Scientist: The surface this minibinder covers is a patch of strands and loops, rich in prolines, on an NlpC/P60 domain-containing protein.

The target sequence is: MTDNTGAAVARAAEALVGVPFRLHGRDPRIGLDCIGLVAAALRGAGRKVDPPAGYGLRNRDPADPDAIARRCALLPARGPVRGGDILMVRPGPAQMHLLVCAGPDRFIHAHAGLRRVVAMPGPMPWPILRQWRPAEKD

The starting binder is: SLASFLYAFLYQLEMILEEFSKKEIKKYVKENGMEEKLKIVKKFLEKLDTNNPEMKEVAEKTLKATKKILKIMKEN

The two are predicted to dock like this:
């Protein structure tokens, strides 16, 4: 058995595929945005999370995304993505987005255009601004 | 890959359509040099024939969003 924490987060995110998209959505029974998706995946892996406020196209970088990640027990990661990694990406100028990696070529995210959580195939089409990995849970 | 591109492009287009006024869309498209890309994508998607239902949905929605933005670019 590989590392339970990352695999558990990846499985939790995969189970959310199909959940409706809703801007500022935090309840998977109703709908999720990208922050809500990450929070739901972490909770589905048995973690307590206090997600930050939502954002739109006009949002800039959060003031301290590393501090937010640290409060969620997400550690900075480097190298190839693994299942369970959380990516902060830039889909376009002045745009920020969050995804959960299900594997090296499979990315789970709340897609505003398709109006639901989807599994997007790789390669990752957006610049990666941050890569975090859930800390081991005991 | 084509799938990765279409997911990403659709996401970008739908976010600006949802968040921006028509004037802001024009500015965004002009400042980022996107009009020729939108025209190329439109012509490509008009010819795309796929049996994959998920790809069909992504392509159809991307085409619709692309046309909508190009129409806005032609106004005033």

Colleague: All the structures and outcomes here come from computation, with nothing measured at the bench. Each mutant is compared with the reference, the best design so far.

Scientist: In the binder, Ala3 grazes target Pro121, Phe20 grazes target Arg58, and Asn32 rests on target Pro93. What do you predict for Ala3 to Leu, Phe20 to Ala and Asn32 to Met together?

Colleague: Probably weaker engagement, so the reference stays. Leu3 packs against Pro121 and Met32 keeps Pro93, but Ala20 makes no lasting contact, and binder Glu24 loses its salt bridge to Arg58. Removing the ring may loosen that region, though these mutations cannot be judged separately.

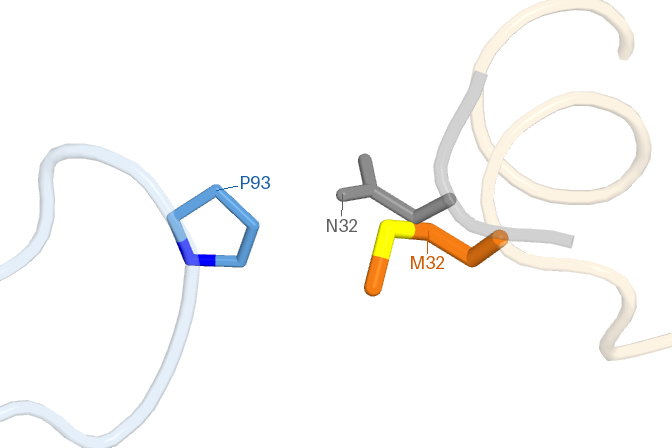
Asn32 to Met beside target Pro93, with the old side chain gray, the new one orange and the target blue. In every panel, a dashed line is a polar contact in that particular model; the description keeps to bonds found in a majority of the models.

Scientist: Does Asn32 to Tyr, at that same contact between helix 2 and target Pro93, weaken binding?

Colleague: No, predicted binding looks unaffected, and Asn32 stays. Tyrosine also lies against Pro93, while binder Tyr11 picks up target Ala112. The larger side chain seems to add little here.

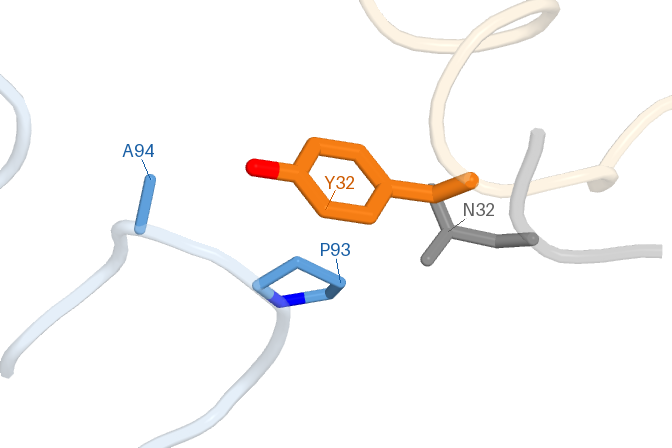
Asn32 to Tyr near target Pro93 and Ala94.

Scientist: Glu14, in binder helix 1, sits against target Gly113. Does the Glu14 to Tyr mutant bind more tightly than the reference?

Colleague: No, modelled binding is essentially unchanged, so Glu14 remains. The ring reaches target Ala112 as well as Gly113, without evident benefit.

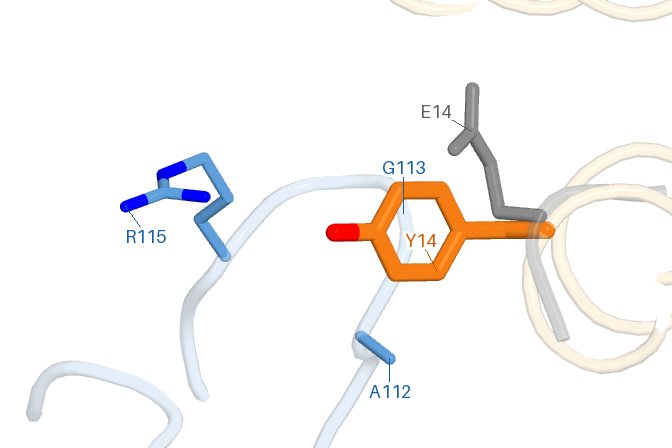
Glu14 to Tyr with target Ala112, Gly113 and Arg115.

Scientist: Binder Ile16 brushes target Leu57 and Gln95, as Ala3 and Phe20 brush target Pro121 and Arg58. Is combining Ala3 to Leu, Ile16 to Val and Phe20 to Tyr bad news?

Colleague: No, good news: predicted binding rises, and this becomes the reference. Leu3 settles against Pro121, while Val16 and Tyr20 touch the target only lightly. Binder Tyr7, Tyr11 and Gln12 gain packing with target His111, Ala112 and Gly92, respectively, although binder Ser4 loses its hydrogen bond to the backbone of target Pro123. Helix 1 may sit more snugly, but no single mutation can take the credit.

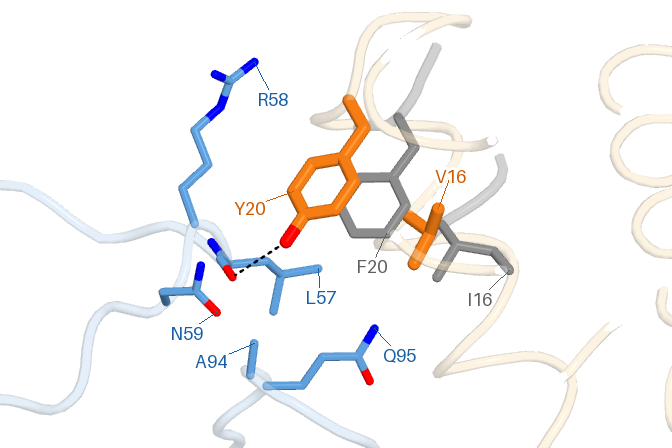
Phe20 to Tyr and Ile16 to Val near target Leu57, Arg58, Ala94 and Gln95.

Scientist: Tyr20, in a binder loop, now skims target Leu57, Arg58 and Ala94. Does the Tyr20 to Ser mutant bind less or more avidly?

Colleague: Less avidly, by prediction. Serine finds no stable partner, and binder Gln12 loses packing with target Gln95, though the Ser4 hydrogen bond returns. Together with the earlier alanine mutant, this suggests that a ring here matters more than its light contacts imply.

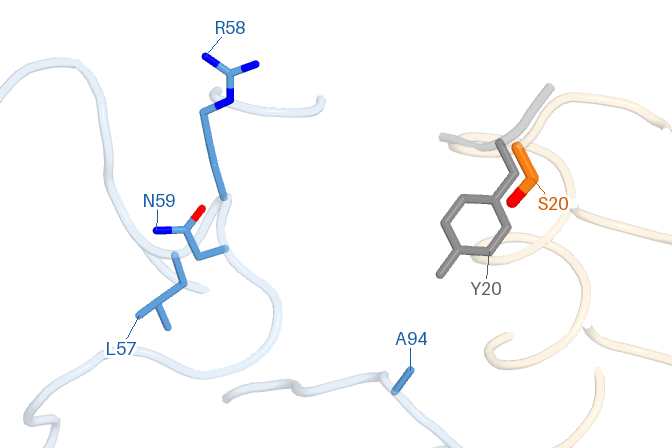
Tyr20 to Ser beside target Leu57, Arg58, Asn59 and Ala94.

Scientist: In this reference, binder Glu14 lies against target Ala112 and Gly113. Is Glu14 to Leu harmful or helpful?

Colleague: Very harmful, the predictions say. Leucine keeps only Gly113, and binder Leu10, Tyr11 and Gln12 lose their respective contacts with target Gly113, Ala112 and Gly92. A branched, nonpolar side chain here may disturb how the helix sits.

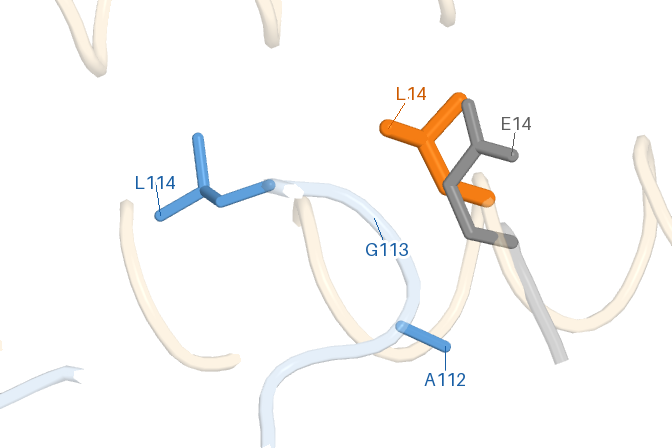
Glu14 to Leu with target Ala112, Gly113 and Leu114.

Scientist: Ala8, in binder helix 1, nestles against target Pro125 and Trp126. What should Ala8 to Gly do to engagement?

Colleague: It is expected to strengthen it, and Gly8 joins the reference. Its backbone hydrogen-bonds to Trp126, binder Ser4 regains target Pro123, and binder Gln12 adds target Pro91. Glycine usually costs helix stability, but shedding the methyl group may allow a closer approach.

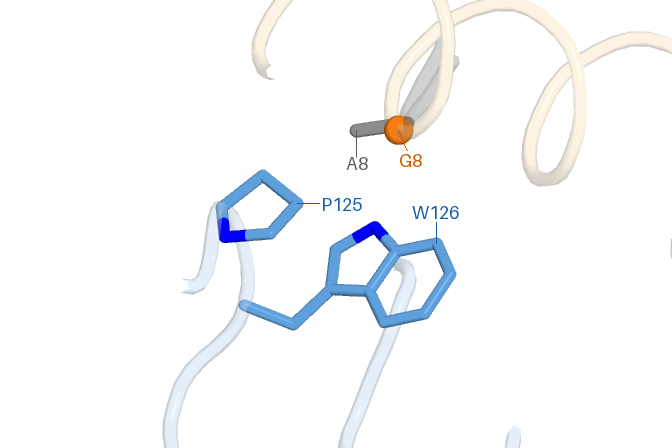
Ala8 to Gly beside target Pro125 and Trp126.

Scientist: Further along that helix, Glu18 forms a salt bridge with target Arg115. Does Glu18 to Ile weaken binding?

Colleague: No, it strengthens predicted binding and is carried forward. The bridge goes, and isoleucine only grazes target Leu23, Ala112 and Arg115, so its own contacts do not explain the gain.

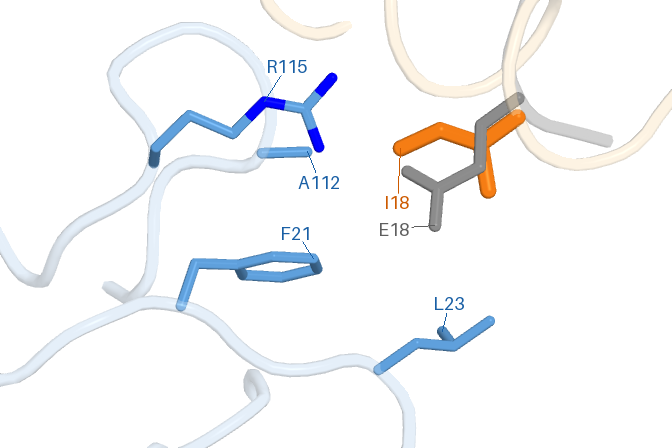
Glu18 to Ile among target Phe21, Leu23, Ala112 and Arg115.

Scientist: Binder Gly8 has that backbone hydrogen bond to target Trp126. Does the Gly8 to Ile mutant bind more tightly?

Colleague: No, computed binding is far weaker. Isoleucine packs against target Pro125 and Trp126, but the hydrogen bond disappears. Binder Leu3 and Tyr7 lose target Pro121 and Ser4 loses target Pro123, despite a new bond from Tyr7 to target His109. Bulk probably wedges this end of the helix away, which fits glycine outperforming alanine.

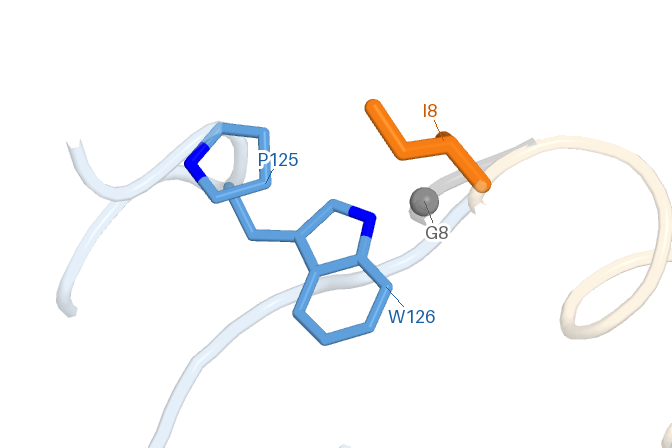
Gly8 to Ile beside target Pro125 and Trp126.

Scientist: Binder Gln12 lies along target Pro91 and Gly92, and its backbone hydrogen-bonds to target Gln95. Is Gln12 to Thr bad news?

Colleague: Yes, predicted binding suffers. Threonine keeps the Gln95 bond and adds one to the Pro91 backbone, and binder Met15 gains target Leu57, but the packing against Pro91 and Gly92 goes. The longer glutamine probably covers this loop better.

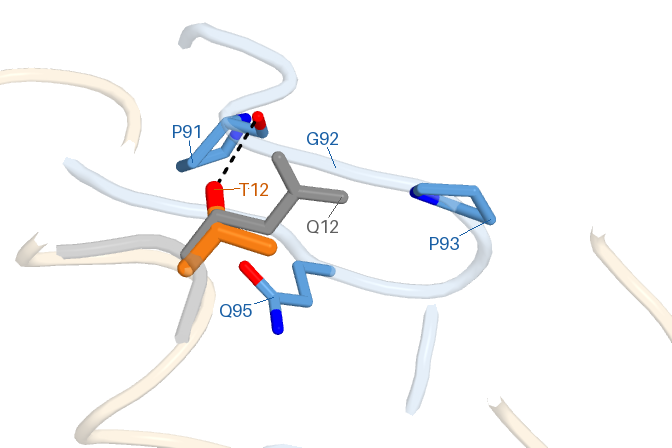
Gln12 to Thr near target Pro91, Gly92, Pro93 and Gln95.

Scientist: Asp49, in a binder loop, has no persistent contact with the target. Would Asp49 to Glu make binding less or more avid?

Colleague: About equally avid in the model, so Asp49 stays. Glutamate keeps the charge and likewise finds no partner, presumably because it lies away from the interface.

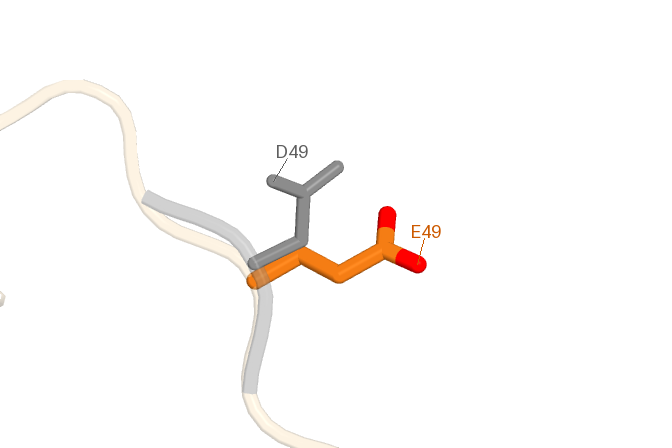
Asp49 to Glu, with no target residue close enough to draw.

Scientist: Binder Tyr28 and Asn32 rest on target Pro93, with Tyr28 also hydrogen-bonding to its backbone, and Val58 in helix 4 meets target Leu114. Are Tyr28 to Trp, Asn32 to Lys and Val58 to Trp together harmful or helpful?

Colleague: Severely harmful, by prediction. The mutant cannot be placed reliably on the target, so its contacts are unknown. The tryptophans might crowd the interface or the binder's own fold, but the cause is unresolved.

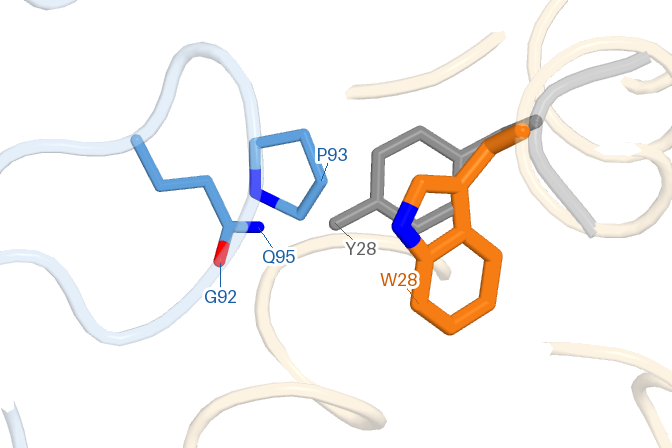
Tyr28 to Trp with target Gly92, Pro93 and Gln95.

Scientist: Glu19, at the end of binder helix 1, leans on target Arg58. What is your prediction for Glu19 to Lys?

Colleague: Probably no change in engagement, and the reference stands. Lysine merely brushes target Leu57, Arg58 and Ala94. Tolerance of a reversed charge suggests that attraction between Glu19 and Arg58 contributes little.

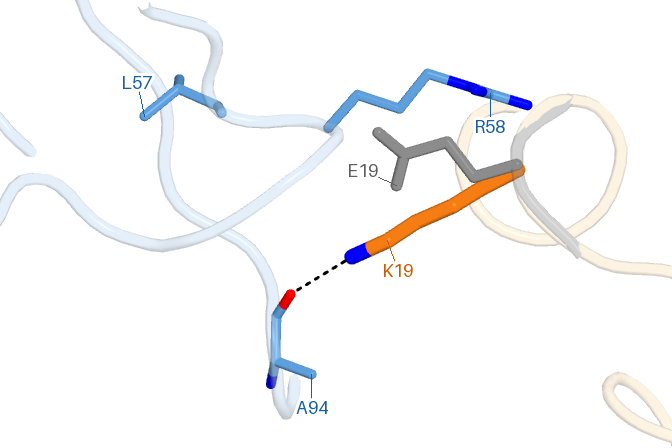
Glu19 to Lys near target Leu57, Arg58 and Ala94.

Scientist: Binder Glu14 now has a salt bridge to target Arg115, besides touching Ala112 and Gly113. Binder Met15 meets Ala112, and Ile18 skims target Leu23, Ala112 and Arg115. Do Glu14 to Gln, Met15 to Asp and Ile18 to Phe together weaken binding?

Colleague: Yes, they are predicted to. Gln14 keeps the packing but loses the bridge. Asp15 trades Ala112 for a salt bridge to target Arg58 and a hydrogen bond to target Gln95, which binder Tyr28 also bonds to. Phe18 packs against target Phe21, Ala112 and Arg115. The lost bridge, or the cost of stripping water from aspartate, may outweigh these additions.

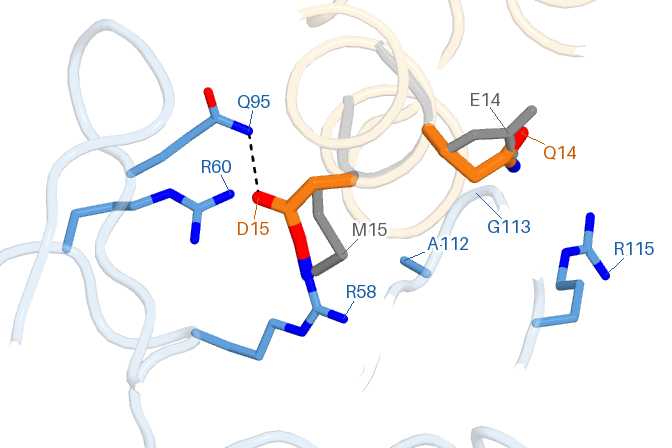
Met15 to Asp and Glu14 to Gln among target Arg58, Gln95, Ala112, Gly113 and Arg115.

Scientist: Binder Tyr11 sits among target Pro91, His97, His111, Ala112 and Trp126, hydrogen-bonding to His97. Binder Lys43 has no regular target contact, and Lys61 lies near the similarly charged target Arg116. Do Tyr11 to Trp, Lys43 to Glu and Lys61 to Ala together give tighter binding?

Colleague: No, computed binding is essentially unchanged, and none is kept. Trp11 retains the His97 bond, swaps Ala112 for target Gln95 and bonds to the backbone of target Ala110. Glu43 stays clear of the target, and Ala61 removes the like-charge pairing. Binder Ser4 gains hydrogen bonds while Gln12 loses Pro91. Another large aromatic seems acceptable at position 11, though opposing effects could be cancelling.

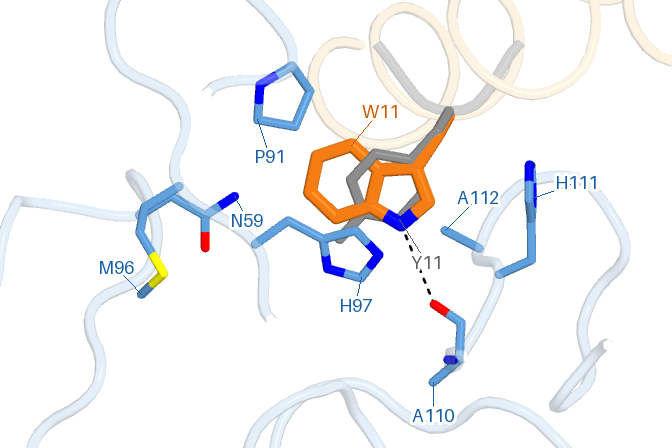
Tyr11 to Trp among target Pro91, His97, Ala110, His111 and Ala112.

Scientist: Binder Tyr11 occupies that same pocket, Met15 touches target Ala112, and Val16 just reaches target Gln95. Is combining Tyr11 to Leu, Met15 to Tyr and Val16 to Tyr bad news?

Colleague: Yes, modelled binding suffers. Leu11 keeps the pocket's packing partners but cannot hydrogen-bond to target His97. Tyr15 takes over that bond, and Tyr16 rests on Gln95. Binder Glu14 loses Ala112, and Tyr28 loses its bond to target Pro93. Perhaps a bond supplied from elsewhere cannot replace a ring in the pocket, but the mutations are not separated.

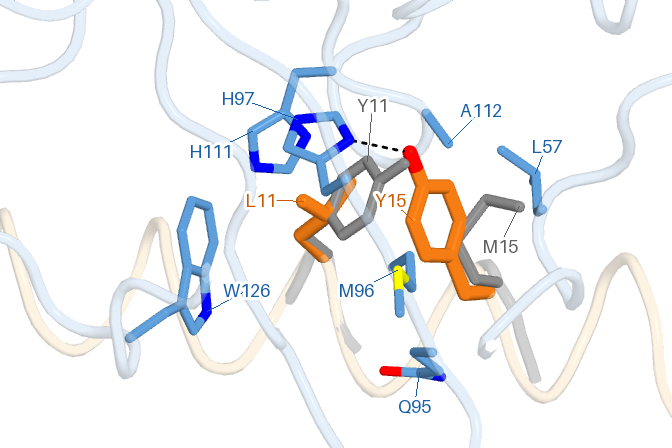
Tyr11 to Leu and Met15 to Tyr with target Leu57, Gln95, His97, His111, Ala112 and Trp126.

Scientist: Take Tyr11 to Ala alone, replacing the ring between target His97, His111 and their neighbours. Does that mutant bind less or more avidly?

Colleague: Far less avidly, by prediction. Alanine touches only His111, while binder Tyr7 loses its packing on His111 and Met15 loses target Ala112. Filling this pocket appears to anchor the neighbouring helical turns too.

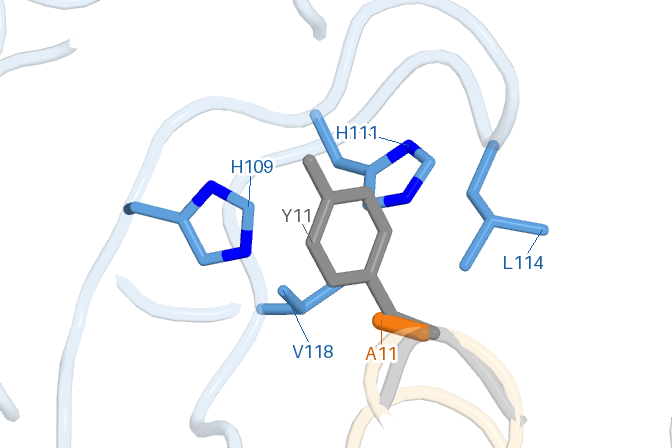
Tyr11 to Ala, with the old binder laid onto the new pose, near target His109, His111, Leu114 and Val118.

Scientist: With binder Glu14 touching target Ala112 and Gly113 and bridging to Arg115, is Glu14 to Tyr harmful or helpful in the present reference?

Colleague: Harmful, according to the predictions. Tyrosine keeps the packing but forfeits the salt bridge. The same mutation is neutral in the starting design, where Glu14 lacks that bridge. Glu14 may have inherited Arg115 from the replaced Glu18, making its charge more valuable.

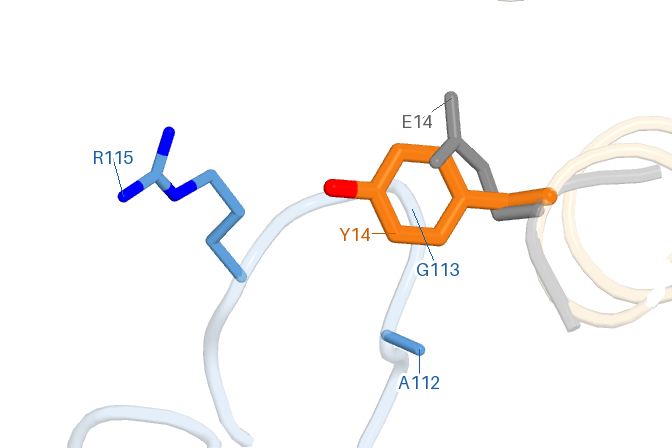
Glu14 to Tyr beside target Ala112, Gly113 and Arg115.

Scientist: Binder Glu19 still rests against target Arg58. What consequence do you expect from Glu19 to Gln?

Colleague: Probably no change in predicted engagement, so Glu19 stays. Glutamine leaves Arg58 and only grazes target Leu23. As with lysine, the original contact seems dispensable.

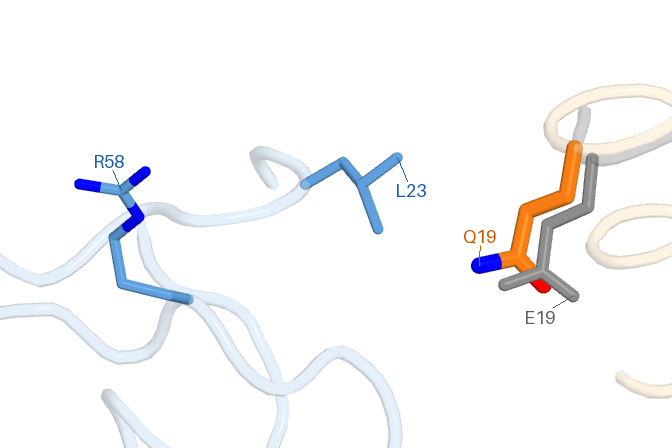
Glu19 to Gln near target Leu23 and Arg58.

Scientist: Which design comes out best overall?

Colleague: The one carrying Ala3 to Leu, Ala8 to Gly, Ile16 to Val, Glu18 to Ile and Phe20 to Tyr. It is predicted to bind far better than the starting design, and its interface is modelled with confidence.

Its sequence is: SLLSFLYGFLYQLEMVLIEYSKKEIKKYVKENGMEEKLKIVKKFLEKLDTNNPEMKEVAEKTLKATKKILKIMKEN

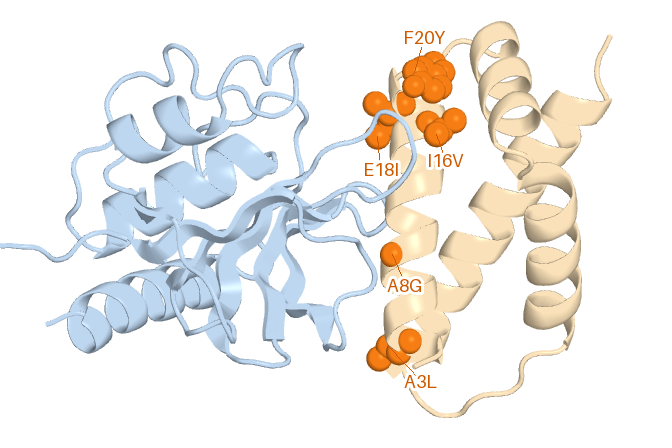
The whole final complex, with the target pale blue, the binder pale orange and the side chains that differ from the start as orange spheres.

Scientist: So what does this target want from a binder?

Colleague: The predictions favor a closely seated helix 1. On the binder, that means a large aromatic at position 11 that can hydrogen-bond to target His97, glycine at 8 against target Trp126, and glutamine at 12 along target Pro91 and Gly92. They also favor glutamate at 14 paired with target Arg115, isoleucine over glutamate at 18, and an aromatic ring in the loop at 20.

Binder Tyr7 and Leu10 cover target His111 and Leu114, Tyr28 and Asn32 hold target Pro93, and Glu57 and Val58 meet Leu114, with Glu57 also bridging to target Arg116. Most of these supporting roles rest on modelled contacts alone, and Leu3 and Val16 are favored only as part of a group. Binder positions 19, 32 and 49 tolerate the single mutations considered.

The predictions argue against bulk at 8, a small side chain at 11 or 20, threonine at 12, leucine at 14 or loss of its salt bridge, and enlarging 28, 32 and 58 together. They favor preserving the fit of helix 1 over adding contacts at its expense.